User: The target is a minor tail protein from an unclassified Weaselvirus.

Target sequence: MSNLLDELAALAEEAKKVSEAEEGVAWDLERVGGYHSAYADSFSDTILALTLWQVPVASLVAVYSSPENESKIDQFLDESEDYTISYTDGYKAGIQAVLKVLKEKA

Starting antibody Fv, with heavy (HC) and light (LC) chains each numbered sequentially: VH: EVQLQQSGAELVRPGASVKLSCKASGYHIPAYLTHWVKQTPVHGLEWIGAIFILFGYEVYNQKFKGKATLTADISSTTAYMELRSLTSEDSAVYFCISEHLRRGIDYWGQGTTLTVSS VL: DIVMTQSPSSLAVSAGEKVTLSCKSSQSLLLSFNKKNSLAWYQQKPGLSPTLLIYWASTRASGVPDRFTGSGSGTDFTLTITSVQAEDLAVYYCKQSKDGVTFGGGTKLEIK

The two are predicted to dock like this:
Amino acid sequence: MSNLLDELAALAEEAKKVSEAEEGVAWDLERVGGYHSAYADSFSDTILALTLWQVPVASLVAVYSSPENESKIDQFLDESEDYTISYTDGYKAGIQAVLKVLKEKA
Amino acid sequence: EVQLQQSGAELVRPGASVKLSCKASGYHIPAYLTHWVKQTPVHGLEWIGAIFILFGYEVYNQKFKGKATLTADISSTTAYMELRSLTSEDSAVYFCISEHLRRGIDYWGQGTTLTVSS
Amino acid sequence: DIVMTQSPSSLAVSAGEKVTLSCKSSQSLLLSFNKKNSLAWYQQKPGLSPTLLIYWASTRASGVPDRFTGSGSGTDFTLTITSVQAEDLAVYYCKQSKDGVTFGGGTKLEIK
Repeated sequence: MSNLLDELAALAEEAKKVSEAEEGVAWDLERVGGYHSAYADSFSDTILALTLWQVPVASLVAVYSSPENESKIDQFLDESEDYTISYTDGYKAGIQAVLKVLKEKA
Repeated sequence: EVQLQQSGAELVRPGASVKLSCKASGYHIPAYLTHWVKQTPVHGLEWIGAIFILFGYEVYNQKFKGKATLTADISSTTAYMELRSLTSEDSAVYFCISEHLRRGIDYWGQGTTLTVSS
Repeated sequence: DIVMTQSPSSLAVSAGEKVTLSCKSSQSLLLSFNKKNSLAWYQQKPGLSPTLLIYWASTRASGVPDRFTGSGSGTDFTLTITSVQAEDLAVYYCKQSKDGVTFGGGTKLEIK
């Protein structure tokens, strides 16, 4: 668990640095971010699910592996005028990167 | 700003089941978490459980496992709670709550009054 | 299970007075990964739904007047209202969300 959380946190921090360098300072969570911001958000959401809500790793692996999950992400974000195609793509890419880490370190 | 509209008051007999709804409107944020809470004068506010709408995962208070079932429909942005085998102990006001996972802010629906009368 | 204990259970004060409401948890609410306390305060006016006042123990929600201040950490938390107004008549709840969700029993504030 702690090695998993450490790796997720390190990757989230790296994605935040890339977002700041390429998309500007994404300091305020209320604004719509871009690709790299979304990538980092997906890691942060996973860390919170694991730590705050104690969601089992196996449950996250099952959901993130599901072909239906990408459709749910598209549907959820496309119904919001606050999110761009770049944000949607970044969030999905982040979920797949998170999934890879979950399978390796779990 | 997120707004939650809950279904109307219910009057039911013991032994029945009821399905309450909670429709969200306003802008949406990924990893949305919807909670359900029971309020009675005797027990105050009791957390029933939560559903991660984007992840389709449910967490339940142990006290309410077997009593409550949480589901959601992403396309209509509506969360549901089904309560089974109703007794007078289930009479309460039930709230749905939408929480932004990363920010920790939340919004409450207006509440649904359930009366179970024998 | 984390037990939340609020005190006092009720109080009545004159408009303009300062009040302090206590919330104590049976376990620390400090989250190690972000160093924040998973504690929130809610206001429930008669006949209405609760509304969020304070989250992360001390962060004021949008639109909440400056007279509401959250403080404390670990197991001891305080909501302070520095100049109580007539519209502050409500029950105030604290809530932990570190391990499941548990609400305090509430503090009823009356203005006289």

Structures and binding outcomes here are all computed, not measured.

The first trial is HC L54I/Y57P. Leu54 packs against target Ile73, Phe76 and Tyr91, and Tyr57 against Val55, Pro56 and Ser59. How do you rate it?

Expert: Very harmful, most likely: no reliable pose is predicted. Proline may distort the CDR-H2 loop, though either change could be responsible.

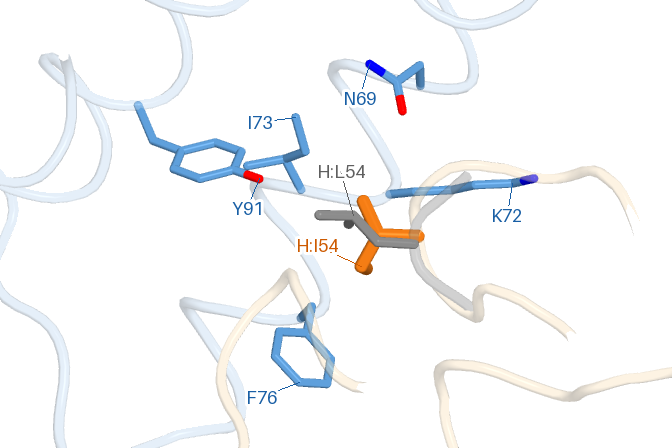
HC L54I (old side chain gray, new orange) near target Lys72, Ile73 and Phe76 (blue). In every panel, a dashed line is a polar contact in that particular model; the discussion ignores those that don't recur across predictions.

User: HC Tyr27 grazes target Ser80, and HC Leu101 lies against target Asp45 and Leu48. Would Y27E/L101E be a gain or a loss?

Expert: A large predicted loss, with no dependable pose. Glu101 would bring negative charge beside Asp45, a plausible cause that the pairing leaves unproven.

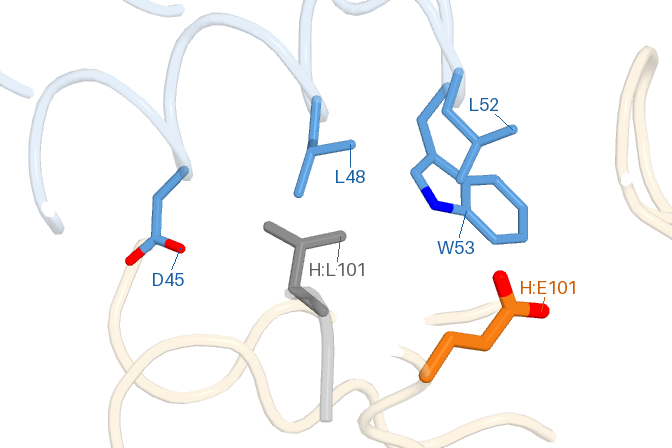
HC L101E overlaid on the earlier pose, near target Asp45 and Leu48.

User: HC Glu99 just reaches target Trp53. After HC Y27F/E99Y, how well does the antibody bind?

Expert: Probably far less well, as no convincing complex emerges. Both old residues make only marginal contacts, which don't explain the drop.

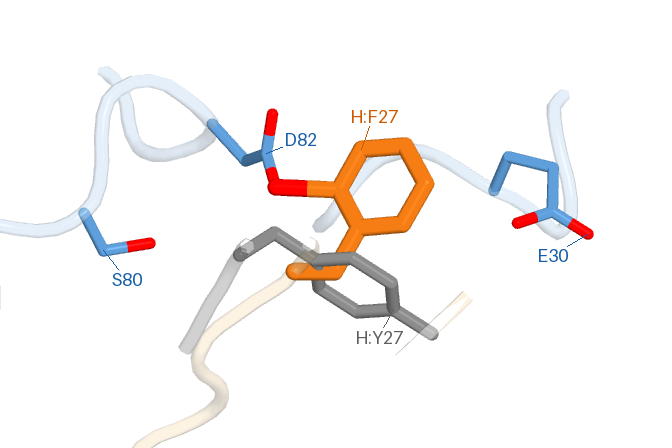
HC Y27F near target Glu30, Ser80 and Asp82.

User: HC Phe52 contacts target Trp53 and Val55, while HC Arg102 forms salt bridges with target Asp41 and Asp45. Characterise F52N/R102Y.

Expert: Strongly unfavourable: predicted binding suffers and the pose becomes uncertain. Losing aromatic packing, charge pairing or both could account for it.

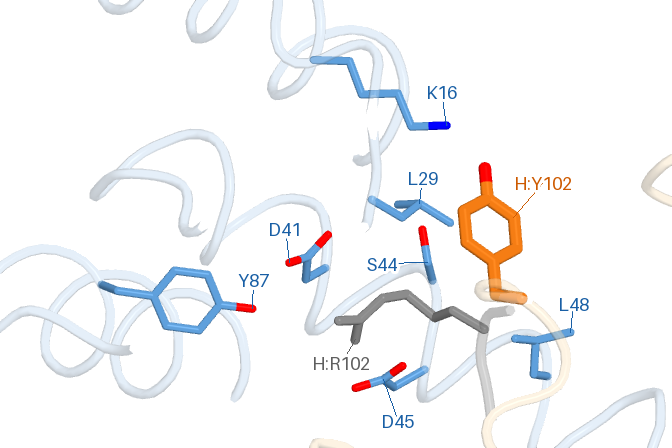
HC R102Y overlaid on the earlier pose, near target Asp41 and Asp45.

User: HC Arg103 touches target Leu29 and pairs with Glu30. Rate HC E99F/R103V, which also replaces the glutamate by target Trp53.

Expert: Harmful, most likely. Phe99 finds no stable contact, and Val103 only brushes Leu29. The lost salt bridge may contribute.

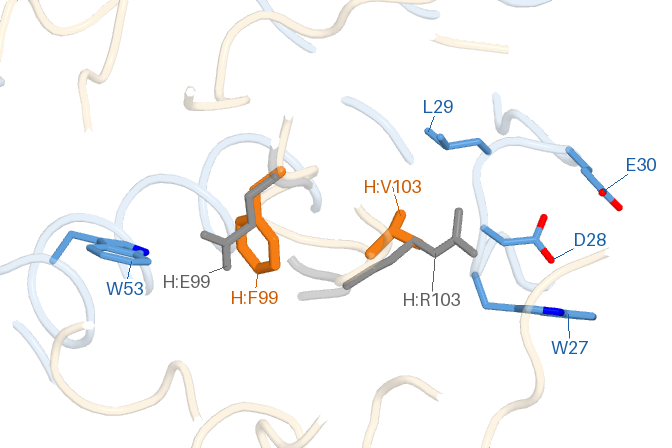
HC E99F/R103V near target Leu29, Glu30 and Trp53.

User: HC Tyr32 rests on target Phe76, and HC Leu33 on target Trp53. Is Y32K/L33N a gain or a loss?

Expert: A large loss is predicted, without a credible pose. Both changes put polar side chains against aromatic rings, probably a poor match.

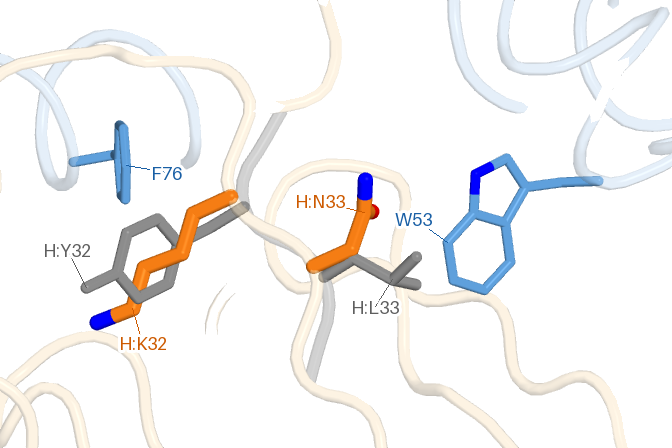
HC Y32K/L33N near target Trp53 and Phe76.

User: How well does it bind after HC Y32K alone, replacing just the ring by target Phe76?

Expert: Probably far less well, again with no settled pose. This change suffices by itself, perhaps because the ring supports the shape of CDR-H1. The effect of L33N remains unknown.

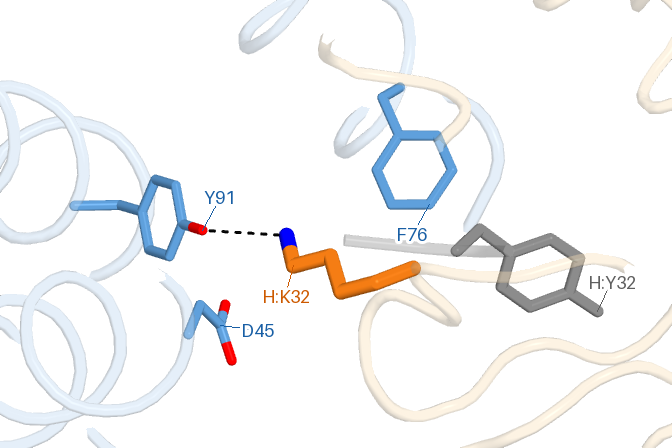
HC Y32K near target Asp45, Phe76 and Tyr91.

User: Characterise HC Y27L/A31V. Tyr27 skims target Ser80, and Ala31 sits against target Asp45.

Expert: Favourable: predicted binding improves, making this the current lead. Leu27 grazes Phe76 and Val31 stays on Asp45. HC Phe55 gains target Leu60 and HC Leu101 gains target Ala49, although HC Pro30 and Leu54 lose some contacts. The loops may seat better, but neither change can be credited alone.

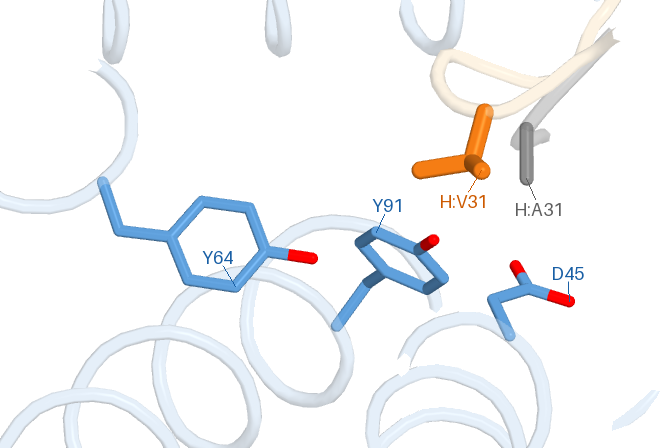
HC A31V near target Asp45, Tyr64 and Tyr91.

User: In the current lead, HC Pro30 nestles among target Ile73, Phe76, Leu77 and Tyr91. How does P30F rate?

Expert: Harmful, most likely. Phe30 holds no steady contact, and HC Val31 leaves Asp45. The site seems to suit a compact, rigid residue.

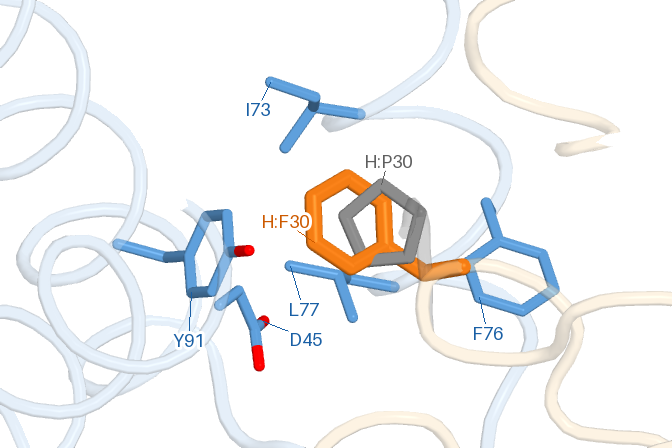
HC P30F near target Ile73, Phe76, Leu77 and Tyr91.

User: HC Tyr57 covers target Val55 and Pro56, and LC Phe33 covers target Ile47 and Leu48. Would HC Y57Q/LC F33Y be a gain or a loss?

Expert: A predicted loss. Both new residues keep the same partners, so the contacts don't explain it. Added polarity may suit these hydrophobic patches poorly.

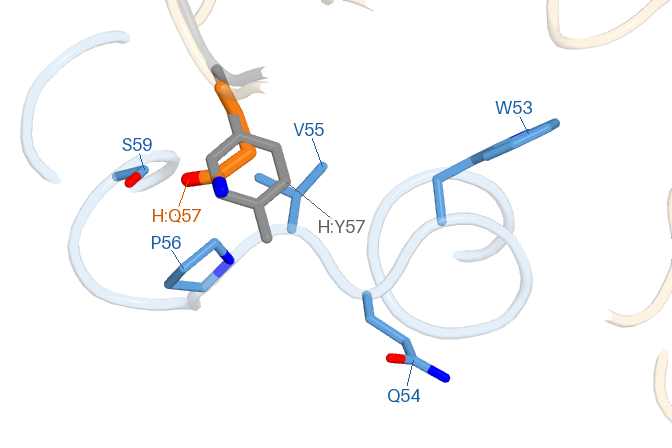
HC Y57Q near target Val55 and Pro56.

User: HC Arg103 now hydrogen-bonds to the backbone of target Leu29. How is binding after R103S?

Expert: Probably weaker. Ser103 still touches Leu29 but loses the bond. Like valine earlier, serine may lack the reach and charge this target loop favours.

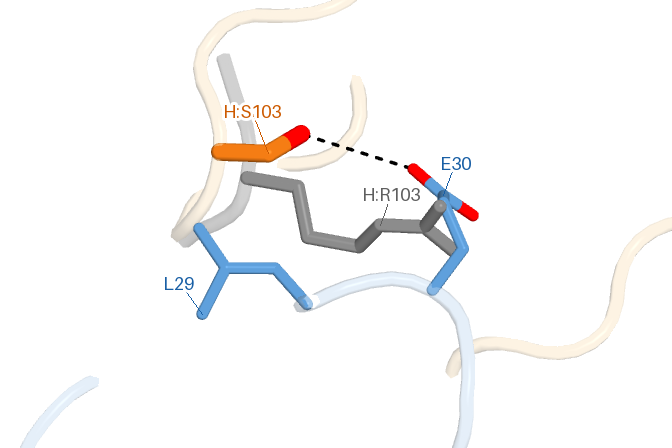
HC R103S near target Leu29 and Glu30.

User: Characterise HC P30L, at the proline surrounded by target Ile73, Phe76, Leu77 and Tyr91.

Expert: Unfavourable: predicted binding suffers. Leu30 keeps only Phe76, and HC Val31 again leaves Asp45. Hydrophobicity alone apparently cannot replace proline's shape.

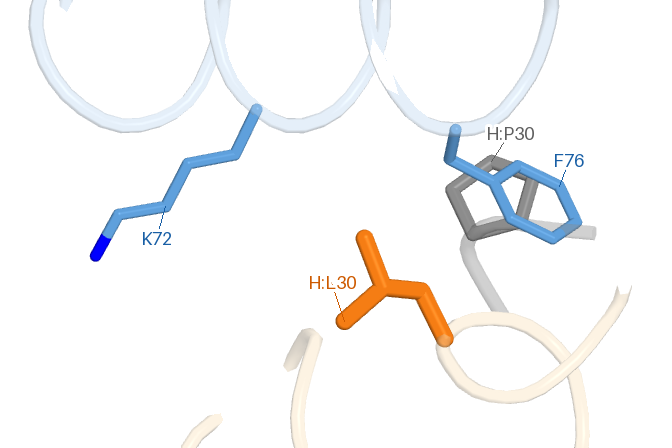
HC P30L, with the old binder overlaid on the new pose, near target Lys72 and Phe76.

User: HC Ile29 lightly touches target Phe76 and Tyr83, while LC Ser38 has no lasting contact. Rate HC I29G/LC S38Y.

Expert: Beneficial, most likely, and this becomes the current lead. Gly29 hydrogen-bonds through its backbone to Tyr83, and Tyr38 reaches target Leu52. Either new contact could help.

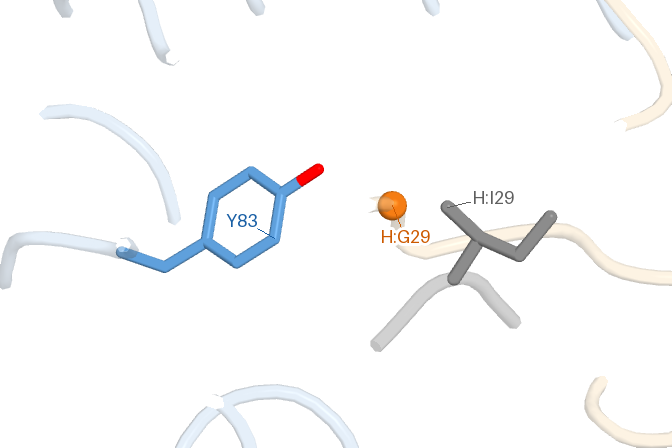
HC I29G near target Tyr83.

User: LC Leu31 brushes target Leu48, Thr51 and Leu52. Is L31H a gain or a loss?

Expert: Neither one, by prediction, so the current lead stands. His31 hydrogen-bonds to Thr51, which may merely repay the cost of shedding water.

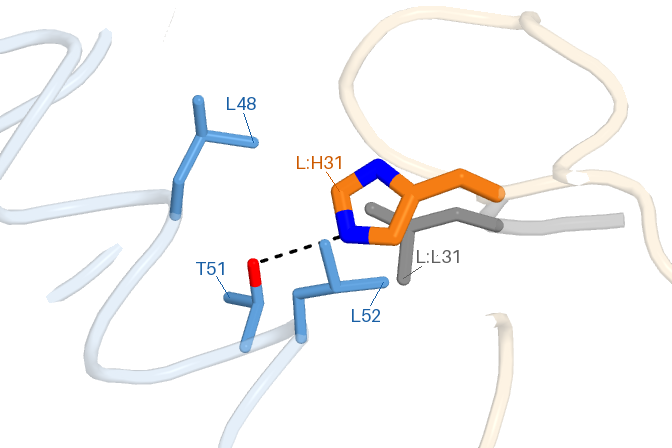
LC L31H near target Leu48, Thr51 and Leu52.

User: HC Leu54 now leans on target Lys72, and HC Ile105 has no steady partner. After L54F/I105L, how well does it bind?

Expert: Probably about as well as before, and neither change is kept. Phe54 adds target Ile73 and Phe76, while Leu105 grazes target Glu30. More contact need not improve predicted binding.

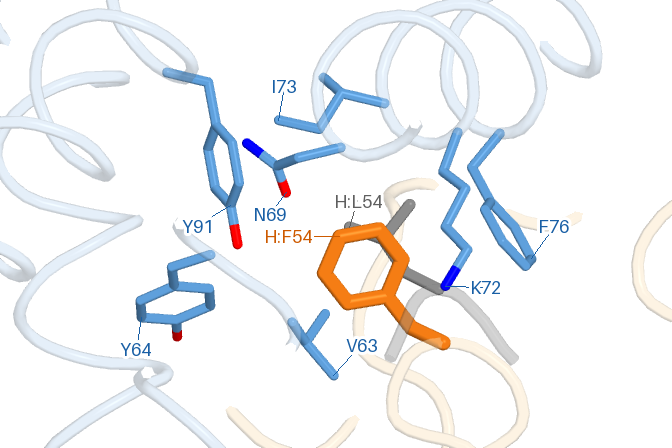
HC L54F near target Lys72, Ile73 and Phe76.

User: HC Gly29 bonds to target Tyr83, and LC Tyr38 meets target Leu52. Characterise HC G29I/LC Y38L.

Expert: Neutral: predicted binding is about unaltered, and the current lead stays. Ile29 loses the bond, while Leu38 still meets Leu52. This hints that covering Leu52 matters more than the glycine, though neither is tested alone.

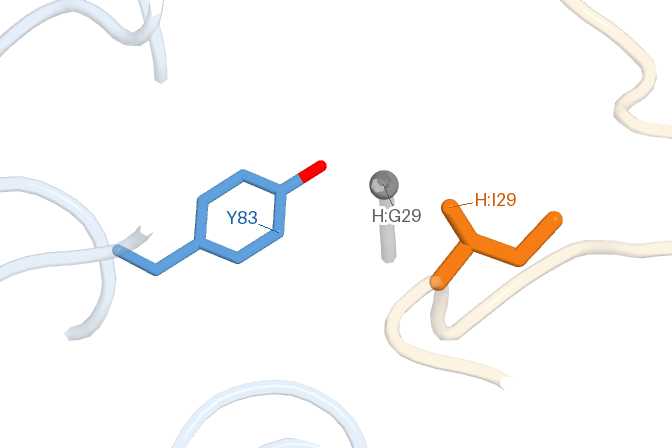
HC G29I near target Tyr83.

User: Rate HC L54D, at the leucine lying against target Lys72.

Expert: Beneficial, most likely, giving a new current lead. Asp54 forms a salt bridge with Lys72, the HC Pro30 backbone also bonds to that lysine, and HC His28 bonds to the backbone of target Glu79. Charge pairing probably anchors this edge of the interface.

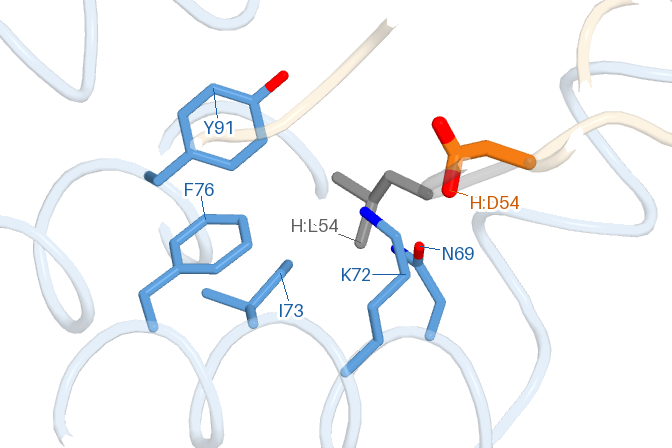
HC L54D near target Lys72, Ile73 and Phe76.

User: HC Leu27 just reaches target Glu79, and LC Leu31 packs against target Leu52. Would HC L27Y/LC L31H be a gain or a loss?

Expert: Neither is predicted, so they are not kept. Tyr27 meets target Phe76, and His31 bonds to target Thr51 while retaining Leu52. However, HC His28 and Gly29 lose their bonds to target Glu79 and Tyr83, perhaps offsetting this.

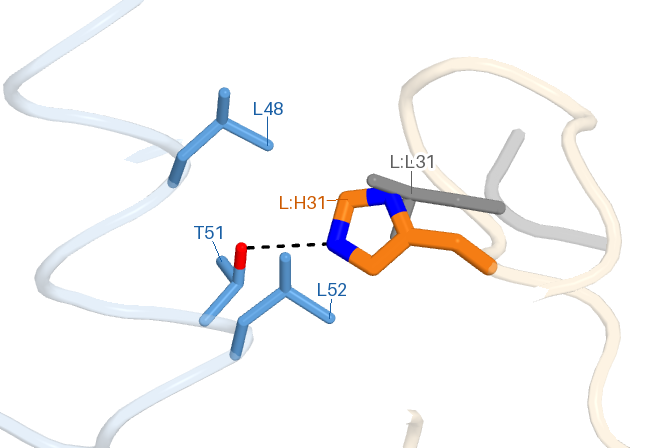
LC L31H near target Leu48, Thr51 and Leu52.

User: Which design is best overall, and what does this target want?

Expert: The best carries HC Y27L/I29G/A31V/L54D and LC S38Y. It is predicted to bind far better than the start, with a confidently modelled interface.

Final sequence: VH: EVQLQQSGAELVRPGASVKLSCKASGLHGPVYLTHWVKQTPVHGLEWIGAIFIDFGYEVYNQKFKGKATLTADISSTTAYMELRSLTSEDSAVYFCISEHLRRGIDYWGQGTTLTVSS VL: DIVMTQSPSSLAVSAGEKVTLSCKSSQSLLLSFNKKNYLAWYQQKPGLSPTLLIYWASTRASGVPDRFTGSGSGTDFTLTITSVQAEDLAVYYCKQSKDGVTFGGGTKLEIK

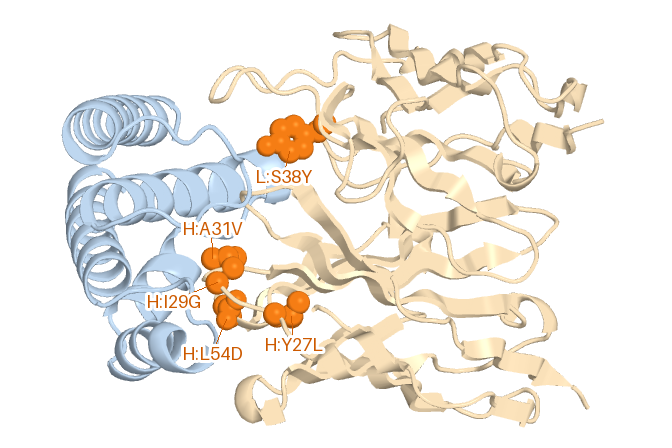
The final complex, with the target pale blue, the binder pale orange and changed side chains as orange spheres.

The predictions favour hydrophobic and aromatic cover for target Leu48, Leu52, Trp53 and Val55, supplied by HC Leu33, Phe52, Tyr57 and Leu101 and by LC Phe33 and a bulky residue at LC 38. Around this patch they favour complementary charges: HC Arg102 for target Asp41 and Asp45, HC Asp54 for target Lys72, and the long HC Arg103 for the target loop around Glu30. In CDR-H1 they favour keeping Tyr32, and the compact Pro30 against target Phe76 and Tyr91.

Changes to avoid are larger residues at HC 30, lysine at HC 32 and short side chains at HC 103. Proline at HC 57, aromatics at HC 99 and acid at HC 101 also look risky, though they appear only in paired changes.